# Editing a minibinder against a cyanobacterial restriction endonuclease domain

The surface this binder covers is a stretch of beta sheet and its flanking loops, with exposed hydrophobic side chains on the strands and several acidic ones in the loops. It belongs to a restriction endonuclease domain-containing protein from Cyanobacteriota.

Target sequence: MLLTATDAGQIALEFLMVDWNISEYDREWFTIFNSRLIGECWYIVELGVAGFPDRWFIQVYDTGACDPDYTFISPIRGSDGYVDLIDLPQLVAEVLVSERNSR

Starting binder, 81 residues: ETIILTFAEFRALLDRLREIARAHGARTRKELIFDAEGIAEAFYIELPIPGEPPIEVGALHARFTPAGTFRVERFELRLPR

The two are predicted to dock like this:
């Protein structure tokens, strides 16, 4: 199966949405910032919420499978509180809270 | 001596380590590392300890090479006591 960078980006986004059970309404808050081929057989996809510094890095293999152990990176710690998240839909904010706390 | 794994071999090794972790009640964790040398993957097997930080009982660090292979930089696996 031949994947494009665009295909890999959409696969990673769907993986994350399913992983967090994100509704169709809330999916538009998530952005594919980058999708790049690594070597000949897998992509790293960078996802985030526009306007926020939090990033998911998800590996997508040329088979369309995602590595279940993705990487989340944020300069904001869970201990810093959640004031920056008040304007987000509740589920989107809860995802970011959970990811920031799991670090 | 340098250990080089193909993509398929590396993925199979990860799957095997996940099976071992599961059999011992351990958890797995993997991080991508982006640095000046490129991309590395740091994979850990951790045994949870009630009321304490988990104990690292396995580690696999590998660097993705320009040839599309994985050069193993650290591989340790030990049984819990």
């Amino acid at each position: 199966m031949l994947l494009t960078a665009t295909d890999a980006g959409q696969i990673a986004l769907e993986f994350l949405m399913v992983d967090w059970n994100i509704s169709e309404y809330d999916r538009e808050w998530f952005t594919i910032f980058n999708s790049r081929l690594i070597g000949e057989c897998w992509y790293i996809v960078e996802l985030g919420v526009a306007g926020f510094p939090d990033r998911w890095f998800i590996q997508v293999y040329d088979t369309g499978a995602c590595d279940p152990d993705y990487t989340f990176i944020s300069p904001i710690r869970g201990s810093d509180g959640y004031v920056d998240l008040i304007d987000l839909p509740q589920l989107v904010a809860e995802v970011l809270v959970s990811e920031r706390n799991s670090r | 001596e340098t250990i080089i794994l193909t993509f398929a071999e590396f993925r199979a090794l990860l799957d095997r380590l996940r099976e071992i972790a599961r059999a011992h009640g351990a958890r797995t964790r993997k991080e991508l590392i982006f640095d000046a040398e490129g991309i590395a993957e740091a994979f850990y097997i951790e045994l949870p300890i009630p009321g304490e930080p988990p104990i690292e009982v396995g580690a696999l660090h590998a660097r993705f090479t320009p040839a599309g292979t994985f050069r193993v930089e650290r591989f340790e696996l030990r049984l819990p006591r």

The binder meets this surface with its first helix and several strands. Every structure and change in binding described here is computed, with none measured. Residues belong to the binder unless labelled as the target's.

## F7E and F10Q

What happens when two phenylalanines in the first helix turn polar?

Prediction: The pair is expected to help. F7 rests against target C41, W42 and Y61, whereas E7 hydrogen bonds to the backbone of target E40 and C41. Position 10 has no steady contact either way. A polar group may suit this loop, though neither edit is tested alone. Both enter the working design.

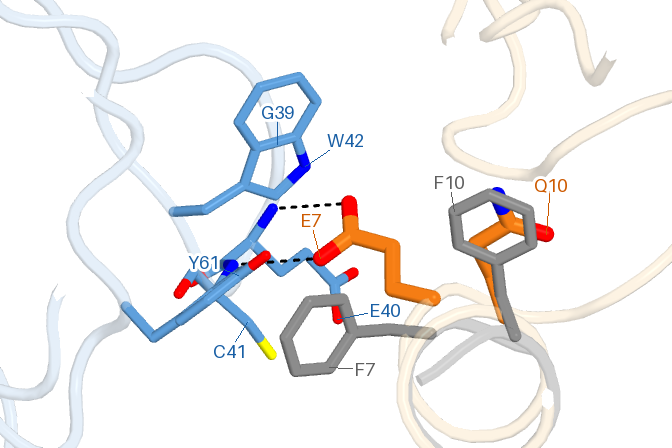
F7E and F10Q with target G39, E40, C41, W42 and Y61, showing old side chains in gray, new ones in orange and target residues in blue. Only one of the repeated predictions is pictured each time, with dashes for its possible hydrogen bonds; some don't hold up in repeat predictions, and the text doesn't count them.

## I4T and E41Q

How about threonine in the first strand and glutamine in the third?

Prediction: This mutant is expected to help, and becomes the working design. Position 4 has no steady contact, and Q41 loses E41's hydrogen bond to target Q59, so local contacts do not explain the gain. Elsewhere, E7 shifts its hydrogen bonding to the backbone of target D62.

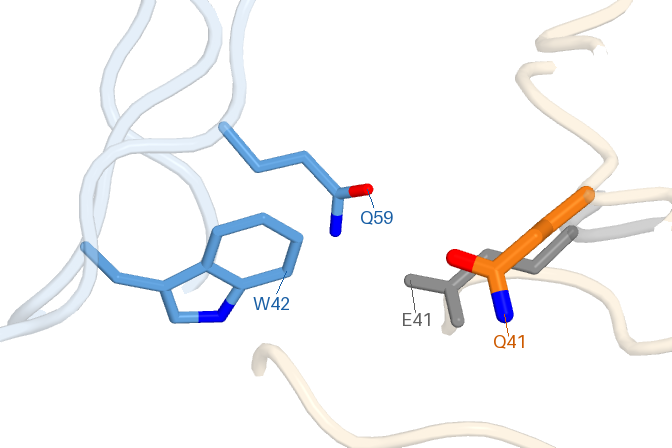
E41Q with target W42 and Q59.

## E7R and A67S

What if helix position 7 reverses charge while a loop gains serine?

Prediction: Expect this to hurt badly. R7 forms a salt bridge with target D62 but gives up E7's backbone hydrogen bond and its packing against target W42 and Y61. S67 only grazes the surface. Fit may matter more than charge here.

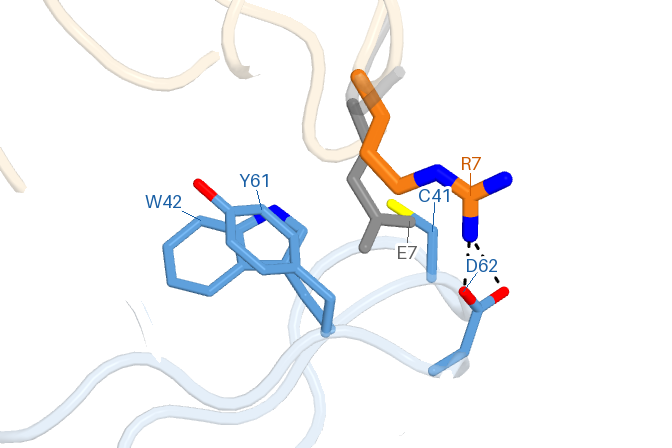
E7R with target C41, W42, Y61 and D62.

## K30F and F43E

What comes of adding a ring to the second strand and swapping one for an acid in the third?

Prediction: The edits are expected to hurt greatly. K30 hydrogen bonds to target Q59 and pairs with target D67, which phenylalanine cannot do. E43 would put an acid where F43 meets target D69. The mutant cannot be placed reliably, so both explanations are inferences.

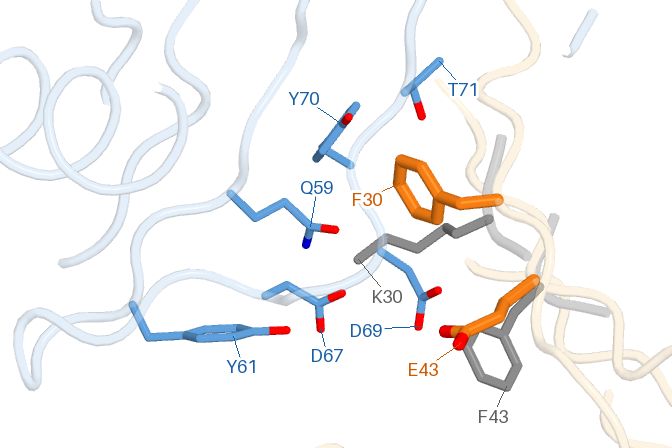
K30F and F43E laid onto the working design's pose, with target Q59, D67 and D69.

## R11E, T28S and I39D

How do two new acids and a smaller strand residue fare?

Prediction: Together they are expected to hurt severely. D39 gains a salt bridge to target R36 but loses I39's packing on target I44. On the helix, E11 lacks R11's hydrogen bond to target T63, while S28 drops T28's bond to target D69. One new charge pair apparently cannot cover these losses.

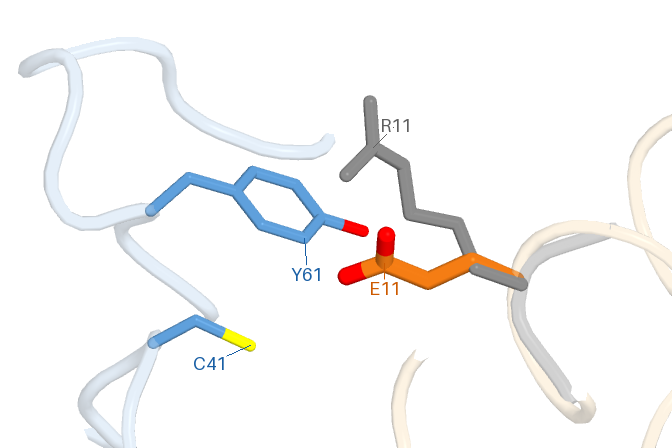
R11E with target C41 and Y61, the old binder laid onto the new pose.

## E7A, K30Q and F64H

What follows from neutralizing two charges and placing histidine in the fourth strand?

Prediction: This is expected to hurt a great deal. Q30 still hydrogen bonds to target Q59 but loses the salt bridge to target D67. A7 hardly reaches the surface, and H64 keeps target W42 while losing target I44. Any of these could contribute.

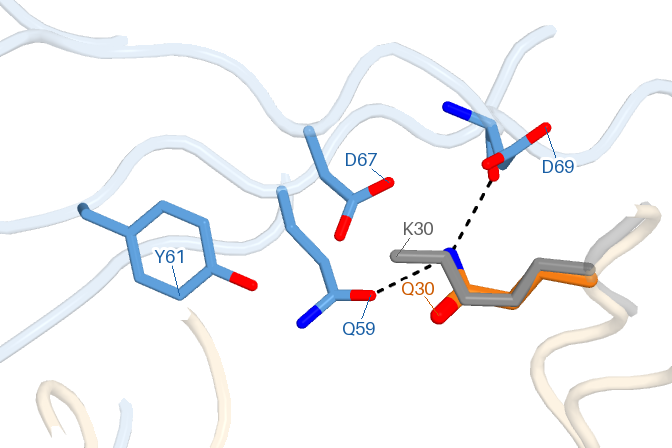
K30Q with target Q59, Y61, D67 and D69.

## K30Y and F64L

Can tyrosine and leucine take over these strand positions?

Prediction: They are expected to hurt sharply. No dependable bound arrangement emerges. Tyrosine lacks the charge K30 offers target D67, and leucine may cover target W42 and I44 less well than F64.

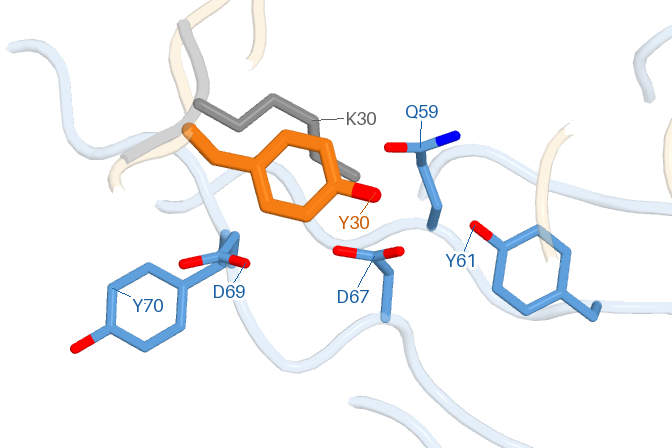
K30Y laid onto the working design's pose, with target Q59, D67 and D69.

## K30Y and I39D

And if that tyrosine comes with aspartate in the third strand?

Prediction: This pairing, too, is expected to hurt badly. Its placement is uncertain. Removing lysine and adding aspartate makes the binder more negative, which probably suits the target's acidic loops poorly.

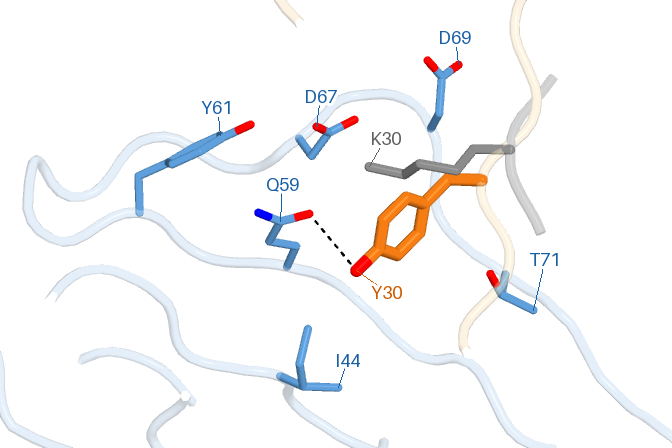
K30Y with target I44, Q59, D67 and D69.

## Q10F and G68I

What does extra hydrophobic bulk do in the helix and fifth strand?

Prediction: It is expected to hurt considerably. G68 makes a backbone hydrogen bond to target W42, whereas I68 loses it and leans on target G39. F10 finds no steady partner. A branched side chain may prevent the close backbone approach that glycine allows.

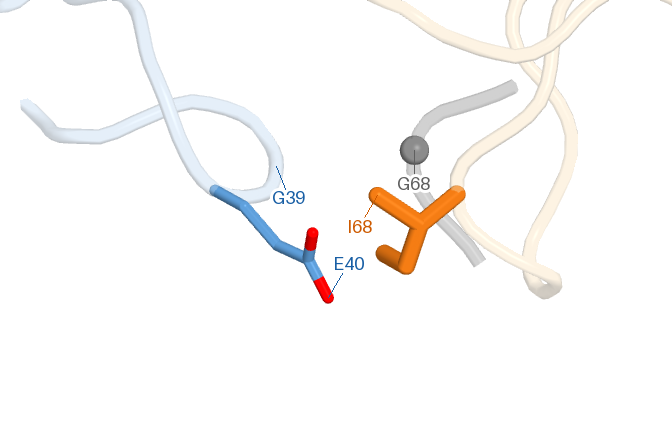
G68I with target G39 and E40, the old binder laid onto the new pose.

## R18K, L32R and F64E

Suppose two hydrophobic strand residues become charged and a helix arginine becomes lysine?

Prediction: The trio is expected to hurt heavily. In the working design, L32 and F64 both touch target I44, and R18 forms salt bridges with target D67 and D69. The mutant has no trustworthy pose, but burying charges on a hydrophobic patch is a plausible cost.

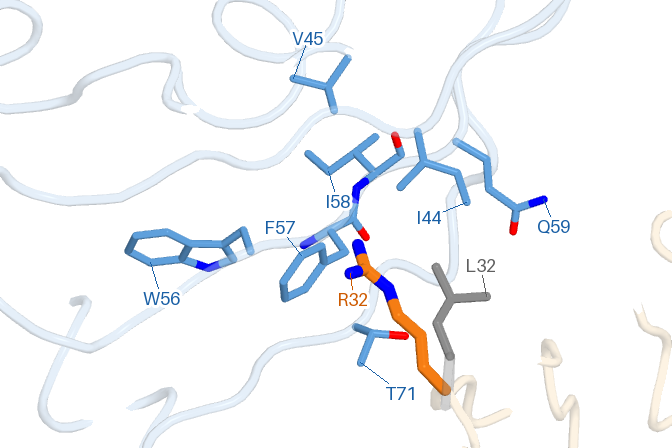
L32R laid onto the working design's pose, with target I44, F57, Q59 and T71.

## K30G and A67I

What if position 30 has no side chain and loop position 67 has a larger one?

Prediction: Expect the combination to hurt greatly. G30 only brushes the target, losing lysine's bonds to target Q59 and D67 and the backbone hydrogen bond to target T71. I67 adds no lasting contact. Q41 picks up a bond to target Q59, apparently too little to compensate.

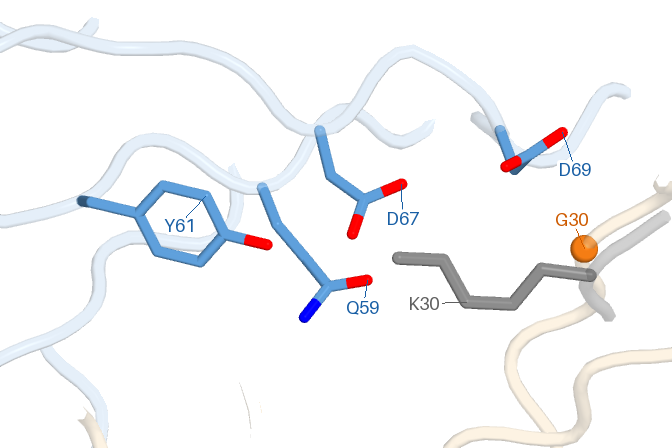
K30G with target Q59, Y61, D67 and D69.

## L13F, D15E and L79I

Do two helix edits and a loop edit matter when each keeps its chemical class?

Prediction: They are expected to help, and all three join the working design. None of these positions touches the target steadily before or after, so contacts leave the gain unexplained. An effect on the binder's own fold is possible.

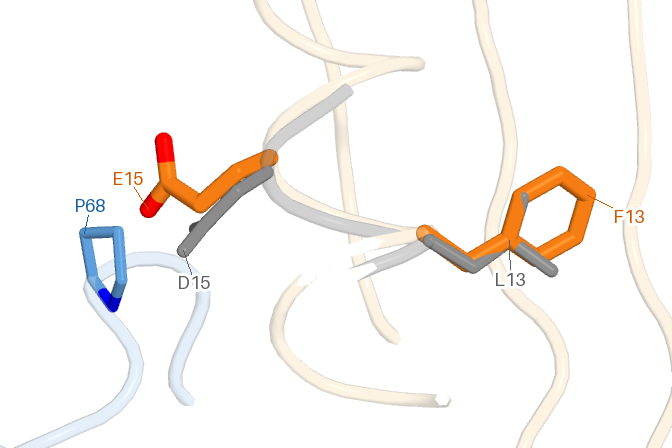
D15E and L13F with target P68.

## Q10K, L14E and F64Y

How do two helix charges and a hydroxyl on F64 play out?

Prediction: This mutant is expected to hurt severely. Q10 now hydrogen bonds to target Q59 in the working design, and K10 loses that link. E14 sits near target D67, where repulsion is likely. Y64 keeps target W42 and reaches target I38 and G39, but leaves target I44.

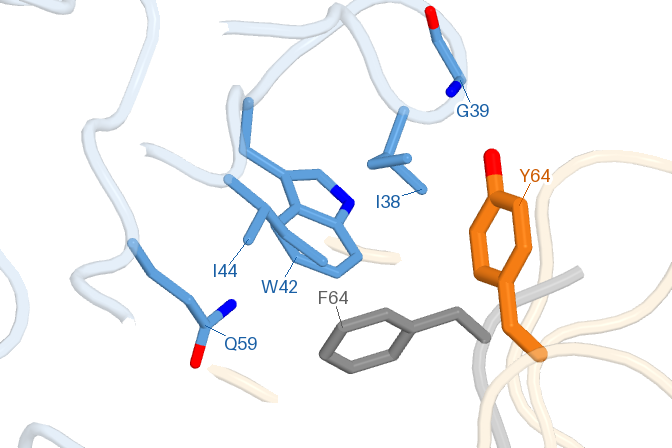
F64Y with target I38, G39, W42 and I44.

## K30Q, G38D and F43Q

What about two strand glutamines and a loop aspartate?

Prediction: These are expected to hurt a lot. The edits remove the charge facing target D67 and the ring against target D69, while G38 has no steady contact to lose. The new complex is too uncertain to interpret.

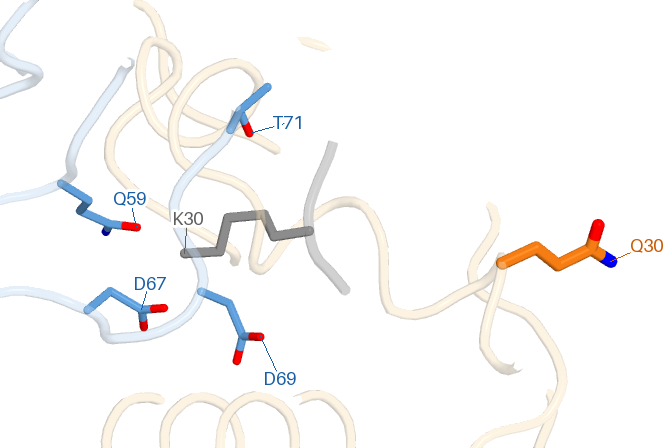
K30Q laid onto the working design's pose, with target Q59, D67, D69 and T71.

## F64V and G68Y

Can aromatic bulk move from the fourth strand to the fifth?

Prediction: The move is expected to hurt badly. V64 scarcely reaches target W42 and loses target I44. Y68 settles against target I38 and G39 without glycine's backbone bond to target W42, echoing I68.

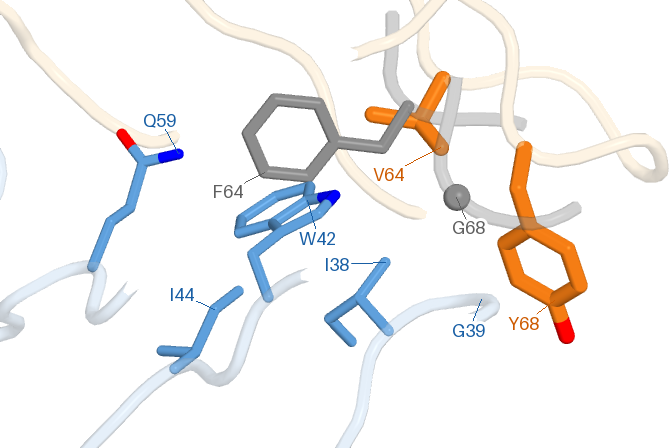
G68Y and F64V with target I38, G39, W42 and I44.

## F34N, A67I and F70H

What if two strand phenylalanines turn polar and a loop alanine grows?

Prediction: The set is expected to hurt greatly. F34 lies against target F57 and I73, and F70 against target W42, while A67 makes only glancing contact. Lost hydrophobic packing is a reasonable guess, as the mutant takes no clear position on the target.

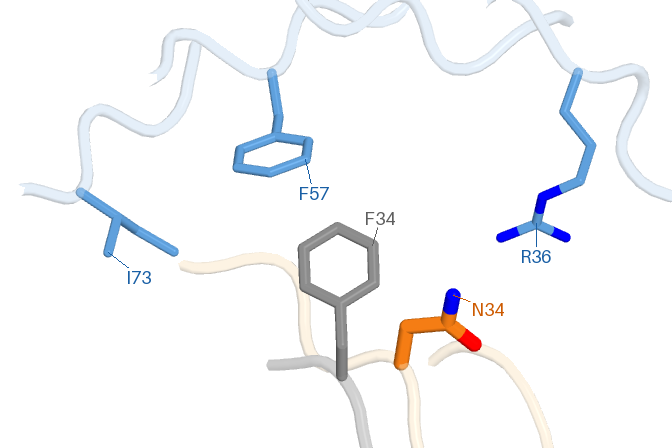
F34N with target R36, F57 and I73.

## What this target wants

The best design carries F7E, F10Q, I4T, E41Q, L13F, D15E and L79I. It is predicted to bind far better than the start, with a confidently modelled interface.

Final sequence: ETITLTEAEQRAFLERLREIARAHGARTRKELIFDAEGIAQAFYIELPIPGEPPIEVGALHARFTPAGTFRVERFELRIPR

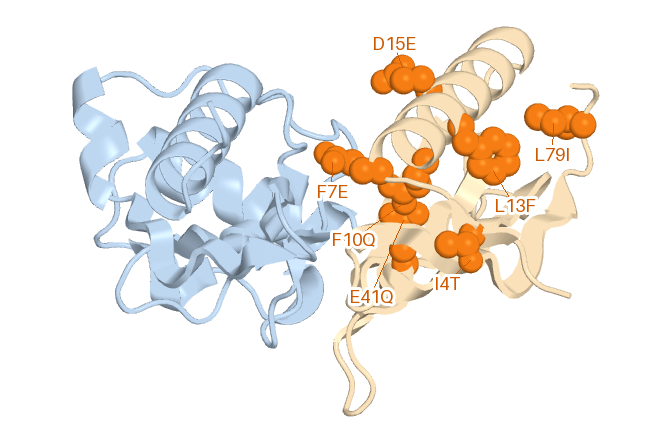
The final complex, with the target pale blue, the binder pale orange and side chains that differ from the start as orange spheres.

The predictions favor hydrophobic side chains over the target's strands: L32, I39 and F64 on target I44, F64 and F70 on target W42, and F34 on target F57 and I73. Backbone hydrogen bonds run from K30 and L32 to target T71, and from G68 to target W42.

Along the target's loops, they favor positive K30 and R18 beside target D67 and D69, with T28 and F43 also meeting target D69. Polar helix residues complete the interface: E7 bonds to the backbone of target D62, Q10 to target Q59 and R11 to target T63.

Because edits come in groups, advice on any single position is an inference. Still, every mutant that replaces K30, F64 or G68 is predicted to fare far worse. The predictions favor keeping those three, and avoiding polar or charged replacements on the hydrophobic patch and new acids near target D67 and D69.